Redesigning a nanobody against a Pseudomonas type III effector

The site on this Pseudomonas type III effector poses a mixed chemical problem. Its helical surface sets aromatic and aliphatic side chains among carboxylates, with a largely polar loop alongside, so a binder must cover the greasy groups without leaving charged ones stripped of water and partners. Our binder is a 119-residue nanobody.

Target sequence: MIGIPPHSPLNNPLNAAPPEELRQRPEAGVPDRESIRMGVREEDAYRTLDVFFDVAEANGIKDLNPSHGKPYLDNNLNPPGNVVPLSVHFRPDRPDDTYSPGHLKAVNNFGTQLDARLKQLNIRNVGPEE

Starting nanobody: ELQLVESGGGLVQAGGSLTVSCAASGFTSRTGASGWSRQAPGKERELVAAIFRKGNTFYADTVKGRFTISRDNAKNTLYLQMNSLKPEDTAMYYCAKSISDDSEYTIYWGQGTQVTVSG

Folding the sequences together gives this model.
């Protein structure tokens, strides 16, 4: 009678399912979106930036620093028109480059509330898909 | 009647400085953003700088560090200080001011002031 060695999985190396918990969990402590990039029509640029700052204030974000890319004409829009690239980037608030729980919540709320507000105002992201 | 009147444009050599001003009249206490946009011949109008109702400022990447927006609320005047000017800054500069109420957001524009940078 032989001892039973550990079973060898030679017959199913590619069929083994990994634990779902390990694959499905996002990395904790990182916002859903550290960067938000969008393109808006030129006539919406002031209003969109106004919304950025209003939503930031509502969530206690004091250091919002949006940036503005070079406007370009998009002839594929209906009607055709100028598009203004806008972006905002978040950074960790702790010296060790991690997000505090409060800041993490604020950044995630910013993204969700921004999306809802822009939809409410009919401000569409018309920029390139990148 | 709501009016925005720009002034202070002119011809300046590359590397020089210029201040443009925007006098606002007829605007009530319902204010939103104020800002400067520019349009060069054959190009699209672009936002250059803005100041929002809570004092946040915004600058296009092409002008950061060179241009400074400010306002004098007592005089209802918006300023754009432009330093280290380049030929590519040549444009008609338009003042803009928004009014936001419960359901509407309206932007008013001035007629513009020409800035020409030679060199």
């Amino acid at each position: 009678m032989i001892g039973i060695p550990p079973h060898s999985p030679l017959n199913n190396p590619l069929n083994a399912a990994p634990p779902e918990e390990l694959r499905q969990r996002p990395e904790a402590g990182v916002p859903d979106r550290e960067s938000i990039r969008m393109g808006v029509r030129e006539e919406d640029a002031y209003r969109t930036l106004d919304v950025f700052f209003d939503v930031a204030e509502a969530n206690g974000i004091k250091d919002l620093n949006p940036s503005h890319g070079k406007p370009y004409l998009d002839n594929n829009l209906n009607p055709p028109g100028n598009v203004v690239p806008l972006s905002v980037h978040f950074r960790p608030d702790r010296p060790d480059d991690t997000y505090s729980p409060g800041h993490l919540k604020a950044v995630n709320n910013f993204g969700t509330q921004l999306d809802a507000r822009l939809k409410q105002l009919n401000i569409r992201n018309v920029g390139p898909e990148e | 009647e709501l009016q925005l009147v720009e002034s202070g444009g002119g011809l300046v050599q590359a590397g020089g400085s210029l201040t443009v001003s925007c006098a606002a009249s007829g605007f009530t206490s319902r204010t939103g953003a104020s800002g400067w946009s520019r349009q060069a011949p054959g190009k699209e109008r672009e936002l250059v700088a803005a100041i929002f109702r809570k004092g946040n400022t915004f600058y296009a990447d092409t002008v950061k560090g060179r241009f400074t927006i400010s306002r004098d609320n007592a005089k209802n005047t918006l300023y754009l200080q432009m330093n280290s000017l380049k030929p590519e800054d040549t444009a008609m500069y338009y003042c803009a001011k928004s009014i936001s109420d419960d359901s509407e957001y309206t932007i008013y524009w001035g007629q513009g002031t020409q800035v020409t940078v030679s060199g």

All structures and binding effects here are computed, and experiments might show otherwise. Numbering runs sequentially along each chain and follows no antibody scheme.

At the start, the binder's Ala33, Leu47, Ala96, Tyr105 and Ile107 surround target Tyr46. In CDR2, Phe52 lies on the target helix, Arg53 and Lys54 pair with its acids, and Phe58 reaches the loop.

1. It is through R53P+T106G that the binder is first modified, and its predicted affinity rises. Binder Arg53 formed salt bridges with target Asp50 and Asp54, whereas proline only grazes Asp50. Position 106, in CDR3, has no lasting contact either way, but its neighbours gain: Tyr105 hydrogen-bonds to the backbone of target Arg47, and Ile107 meets target Glu43. Framework Glu44 also reaches target Tyr72. Altered loop conformations may outweigh the lost charge pairs, though neither replacement can be credited alone. Both are carried forward.

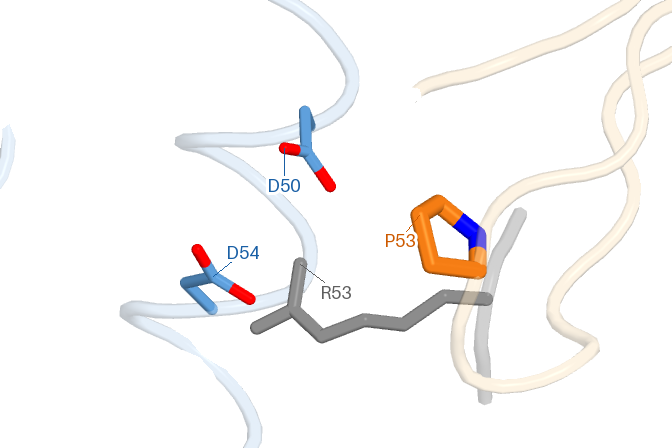
R53P beside target Asp50 and Asp54, with the old side chain gray, the new one orange and target residues blue. In every panel, a dashed line is a polar contact in that particular model; the text counts only contacts that most of the models share.

2. Against the target, the F58S form is predicted to perform far better than the running best. The binder's phenyl ring lay across target Leu49, Pro66, Ser67 and His68; serine touches His68 and hydrogen-bonds to it. Binder Leu47, Tyr59 and Asp61 now form backbone hydrogen bonds with that histidine too, although Lys54 loses a salt bridge to target Asp54. My reading is that the ring held the target loop away from the binder's main chain. Ser58 stays.

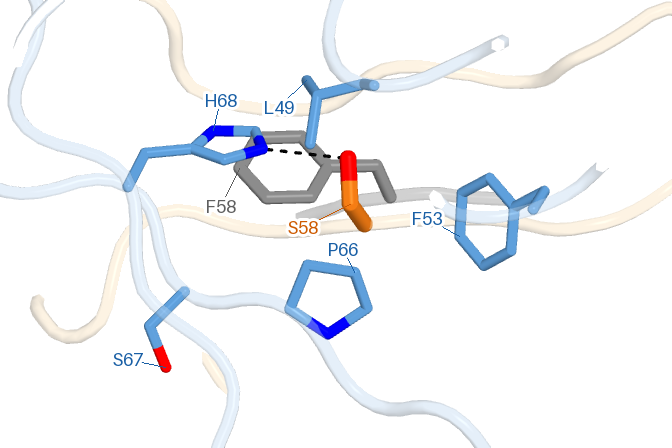
F58S with target Leu49, Phe53, Pro66, Ser67 and His68.

3. G35Y+P53N may render the binder far less potent than the running best, according to the prediction. In CDR1, Gly35 bonded through its backbone to target Tyr46. Tyrosine rests on that residue and hydrogen-bonds to its backbone and to target Asp50, while binder Asn53 finds no stable partner. Meanwhile, binder Ala33 loses its packing on Tyr46, as does Ser58 on target His68. The added ring may crowd the interface, but losing the proline could also matter. The mutant is dropped.

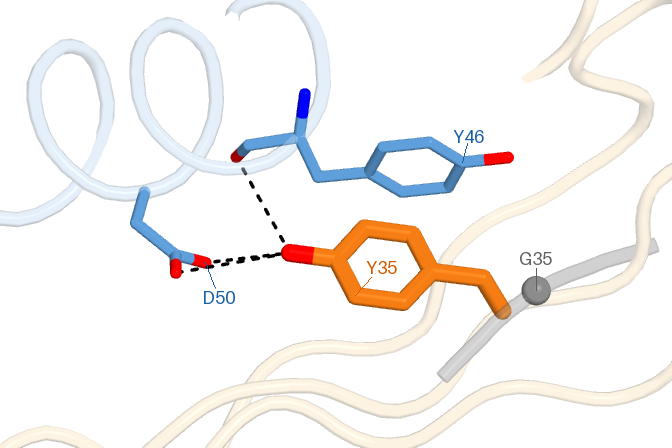
G35Y with target Tyr46 and Asp50.

4. The K54N+Y59L form is expected to grip the target far less tightly. Binder Lys54 had a salt bridge to target Glu57, whereas asparagine merely brushes target Phe53. Leu59 lacks the main-chain bond that binder Tyr59 made with target His68; since leucine has the same backbone groups, this suggests a local shift. New hydrogen bonds to target Asp50 and Asn82 evidently do not compensate. The two effects cannot be separated, and neither replacement is kept.

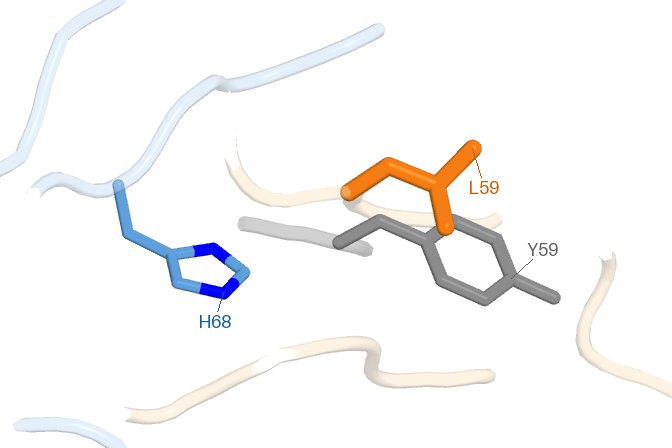
Y59L with target His68.

5. Placing S100D+Y105W in CDR3 leaves modelled binding about as it is. Binder Ser100 had no regular partner, and aspartate forms a salt bridge with target Arg47. Trp105 lies against target Glu43 and Arg47 but gives up the tyrosine's hydrogen bond to the Arg47 backbone. An exposed charge pair may earn little more than it costs in lost hydration. The running best is unchanged.

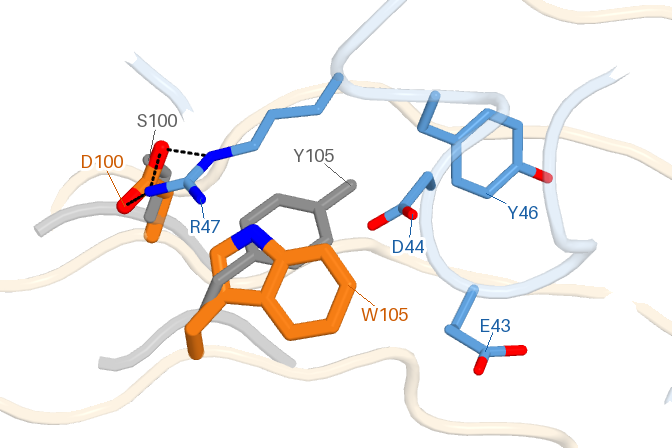
S100D+Y105W with target Glu43, Asp44, Tyr46 and Arg47.

6. The binder is next modified through Y105W alone, and its computed affinity holds roughly steady. The indole still leans on target Arg47, without the hydrogen bond to its backbone. That bond therefore seems dispensable when another aromatic ring covers the arginine, and the comparison implies that binder Asp100 added little in the previous mutant. Tyr105 remains.

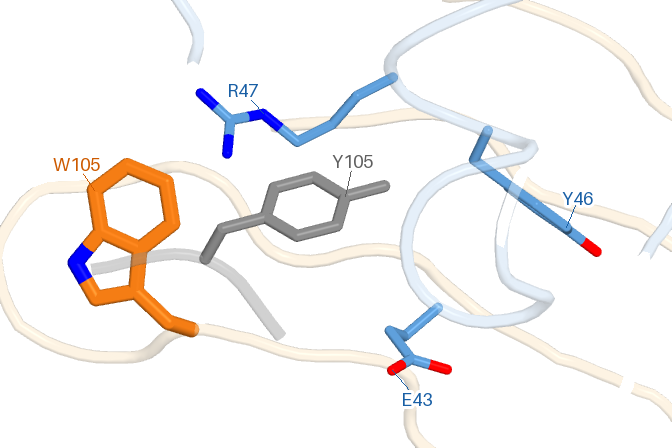
Y105W with target Glu43, Tyr46 and Arg47.

7. Against the target, the S34M+S100Y form is predicted to outperform the running best. Where binder Ser100 made no sustained contact, tyrosine spreads over target Tyr46, Arg47 and Asp50 and hydrogen-bonds to Asp50. Binder Tyr105 gains a bond to target Asp44, while Lys54 loses packing against target Glu57. Residue 34 only skims Tyr46 before and after. A ring with a hydroxyl suits this aromatic and acidic patch, although a contribution from the methionine cannot be excluded. Both replacements go forward.

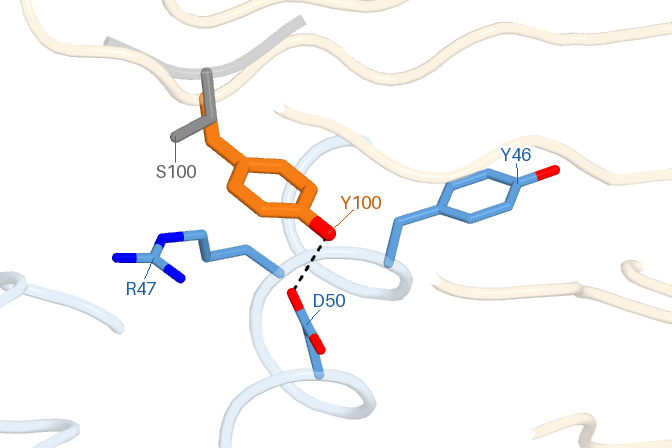
S100Y with target Tyr46, Arg47 and Asp50.

8. F52Y is expected to render the binder less potent than the running best. Either ring contacts target Tyr46, Leu49, Asp50 and Phe53. Elsewhere, however, binder Tyr59 loses its main-chain bond to target His68, and Ile107 comes off target Tyr46. Accommodating a hydroxyl in this snug spot perhaps nudges the whole binder. Phe52 is retained.

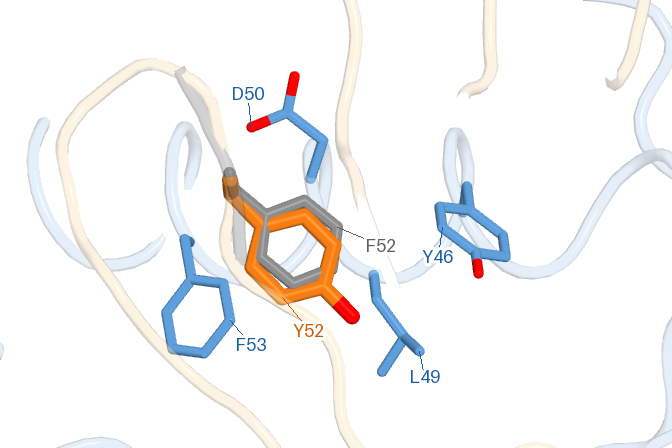
F52Y with target Tyr46, Leu49, Asp50 and Phe53.

9. The T57I form, as modelled, grips the target about as tightly as the running best. Both side chains at this CDR2 position scarcely reach target Phe53. Binder Ser58 loses its packing on target His68, and Tyr59 its main-chain bond there, which warns us that losing this bond need not be costly in itself. The replacement is not adopted.

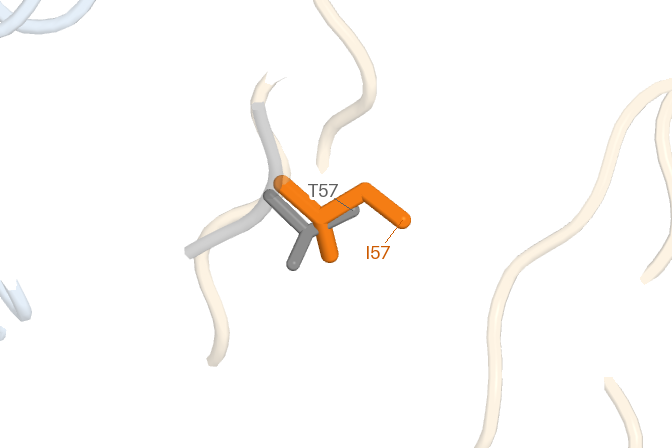
T57I, with no target residue near enough to be drawn.

10. I107F, in CDR3, weakens predicted binding. Phenylalanine touches target Glu43 and Tyr46 just as isoleucine did, but binder Tyr105 slips off target Arg47, Glu44 leaves target Tyr72, and Tyr59 loses its bond to target His68. The larger ring finds no new partner and may displace its neighbours. Ile107 stays.

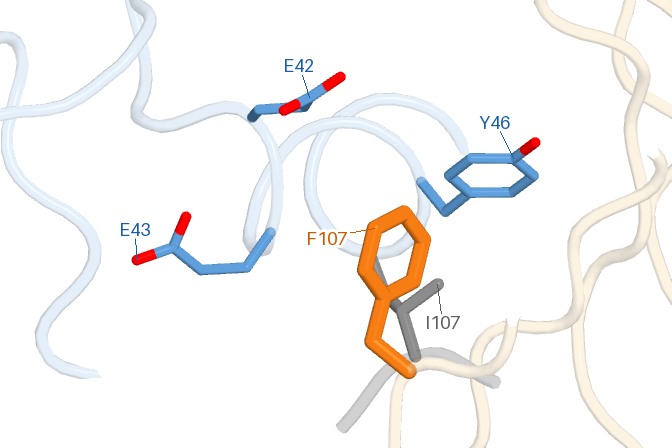
I107F with target Glu42, Glu43 and Tyr46.

11. It is through S58H+Y59Q that the binder is now modified, and its computed affinity falls. His58 keeps the serine's contacts with target Phe53 and His68 and adds Pro66. Gln59, however, loses touch with the target, binder Ala60 loses its backbone bond to His68, and framework packing on target Pro71 and Tyr72 thins. Bulk at 58 may again hold the loop off, though the glutamine could share the blame. The pair is set aside.

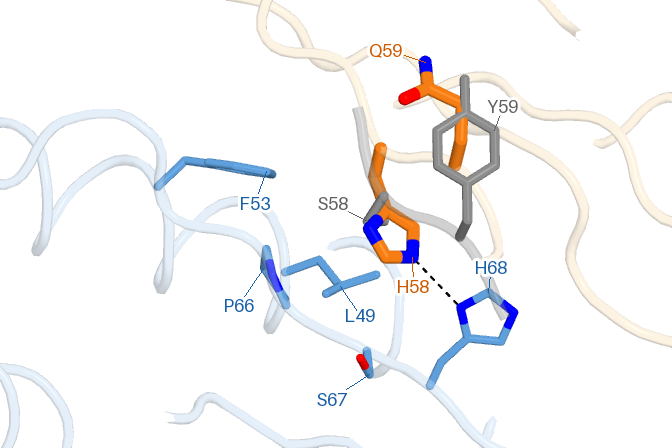
S58H+Y59Q with target Leu49, Phe53, Pro66, Ser67 and His68.

12. Against the target, the F52N+Y105N form is predicted to fare far worse than the running best. Binder Phe52 spanned target Tyr46, Leu49, Asp50 and Phe53, whereas asparagine retains only Phe53. Asn105 hardly reaches target Arg47 and lacks the tyrosine's bond to Asp44, and binder Tyr100 also leaves Tyr46. Small amides probably cannot replace the surface these rings bury, although their separate costs are unknown. Both rings stay.

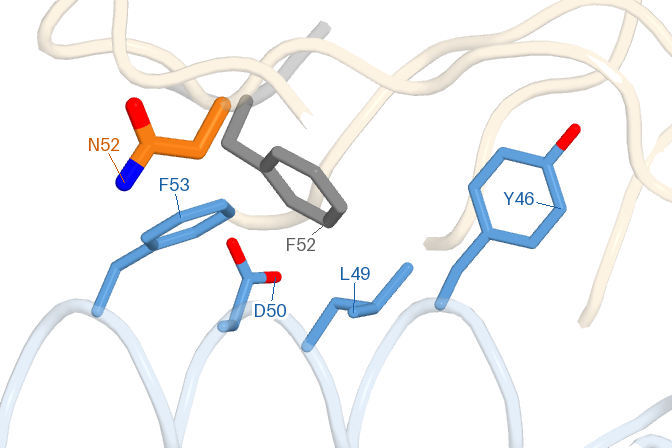
F52N with target Tyr46, Leu49, Asp50 and Phe53.

13. G35H+A50I may render the binder far less potent, going by the computed result. Binder Ala50 sat against target Tyr46, with Gly35 at the edge of contact. The mutant cannot be placed reliably on the target, so there are no new contacts to interpret. Overfilling the space around Tyr46 is plausible but remains a guess. Neither replacement is kept.

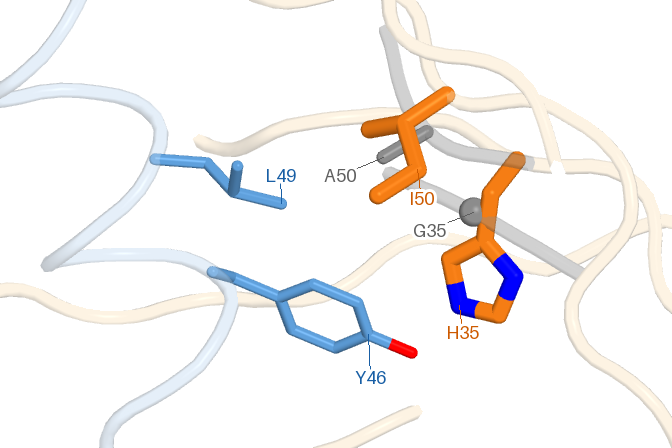
G35H+A50I with target Tyr46 and Leu49.

14. The A33G+S58D form is expected to hold the target far less tightly. Without its methyl group, binder residue 33 nearly loses target Tyr46. Asp58 preserves the serine's contacts with target Phe53 and His68 and adds Leu49, yet binder Tyr59 loses its bond to His68, and Tyr100 trades its bond to target Asp50 for one to the Tyr46 backbone. A carboxylate against hydrophobic residues and looser packing at 33 could each be costly. The mutant is discarded.

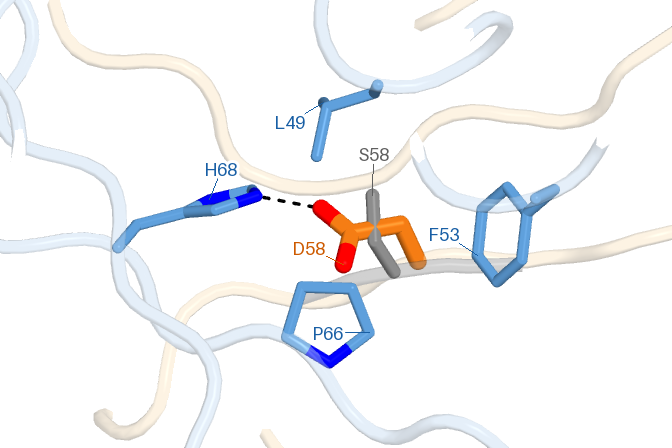
S58D with target Leu49, Phe53, Pro66 and His68.

15. S58P+Y100E in the binder greatly weakens modelled binding. Proline keeps target Phe53 but has no hydroxyl to offer target His68, and the neighbouring Tyr59 bond disappears. Glu100 forms a salt bridge with target Arg47 at the price of the tyrosine's broad packing and its bond to Asp50. Both loop and helix contacts suffer, so either replacement may be responsible, and neither is retained.

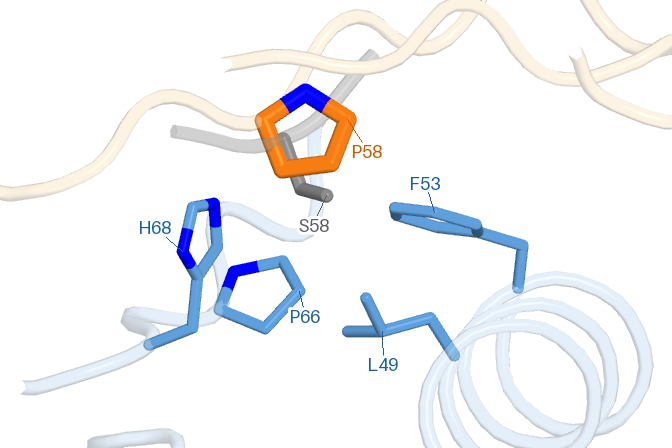
S58P with target Leu49, Phe53, Pro66 and His68.

The best design overall is mutant 7, which carries S34M+R53P+F58S+S100Y+T106G. It is predicted to bind far better than the starting nanobody, with a confidently modelled interface.

Final nanobody: ELQLVESGGGLVQAGGSLTVSCAASGFTSRTGAMGWSRQAPGKERELVAAIFPKGNTSYADTVKGRFTISRDNAKNTLYLQMNSLKPEDTAMYYCAKSIYDDSEYGIYWGQGTQVTVSG

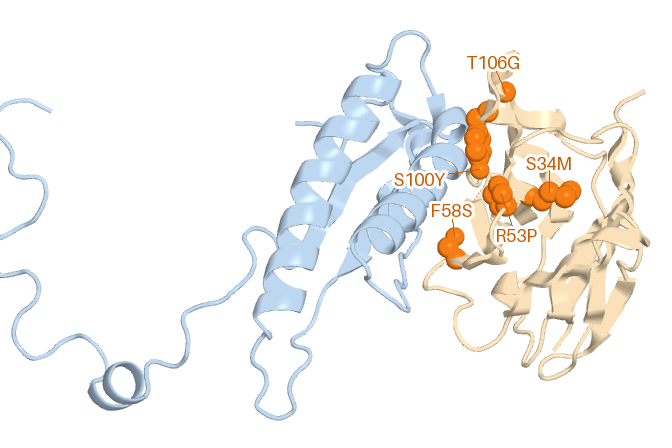
The final complex, with the target pale blue, the binder pale orange and side chains that differ from the start as orange spheres.

The predictions favor a binder that encloses target Tyr46 without crowding it: small residues at binder positions 33, 35 and 50, isoleucine over phenylalanine at 107, and phenylalanine over tyrosine at 52. They favor tyrosine at 100, reaching target Asp50, and an aromatic ring at 105 against target Arg47. The clearest single preference is serine at 58, which appears to let the binder's main chain at 59 to 61 meet target His68. Binder Lys54 and Tyr59 are worth keeping, as are Met34, Pro53 and Gly106, though these positions, like 33, 35, 50 and 100, were changed only in pairs. The predictions disfavor bulk, negative charge or proline at 58, larger side chains in the close quarters around target Tyr46, and trading aromatic packing for small amides or an exposed salt bridge.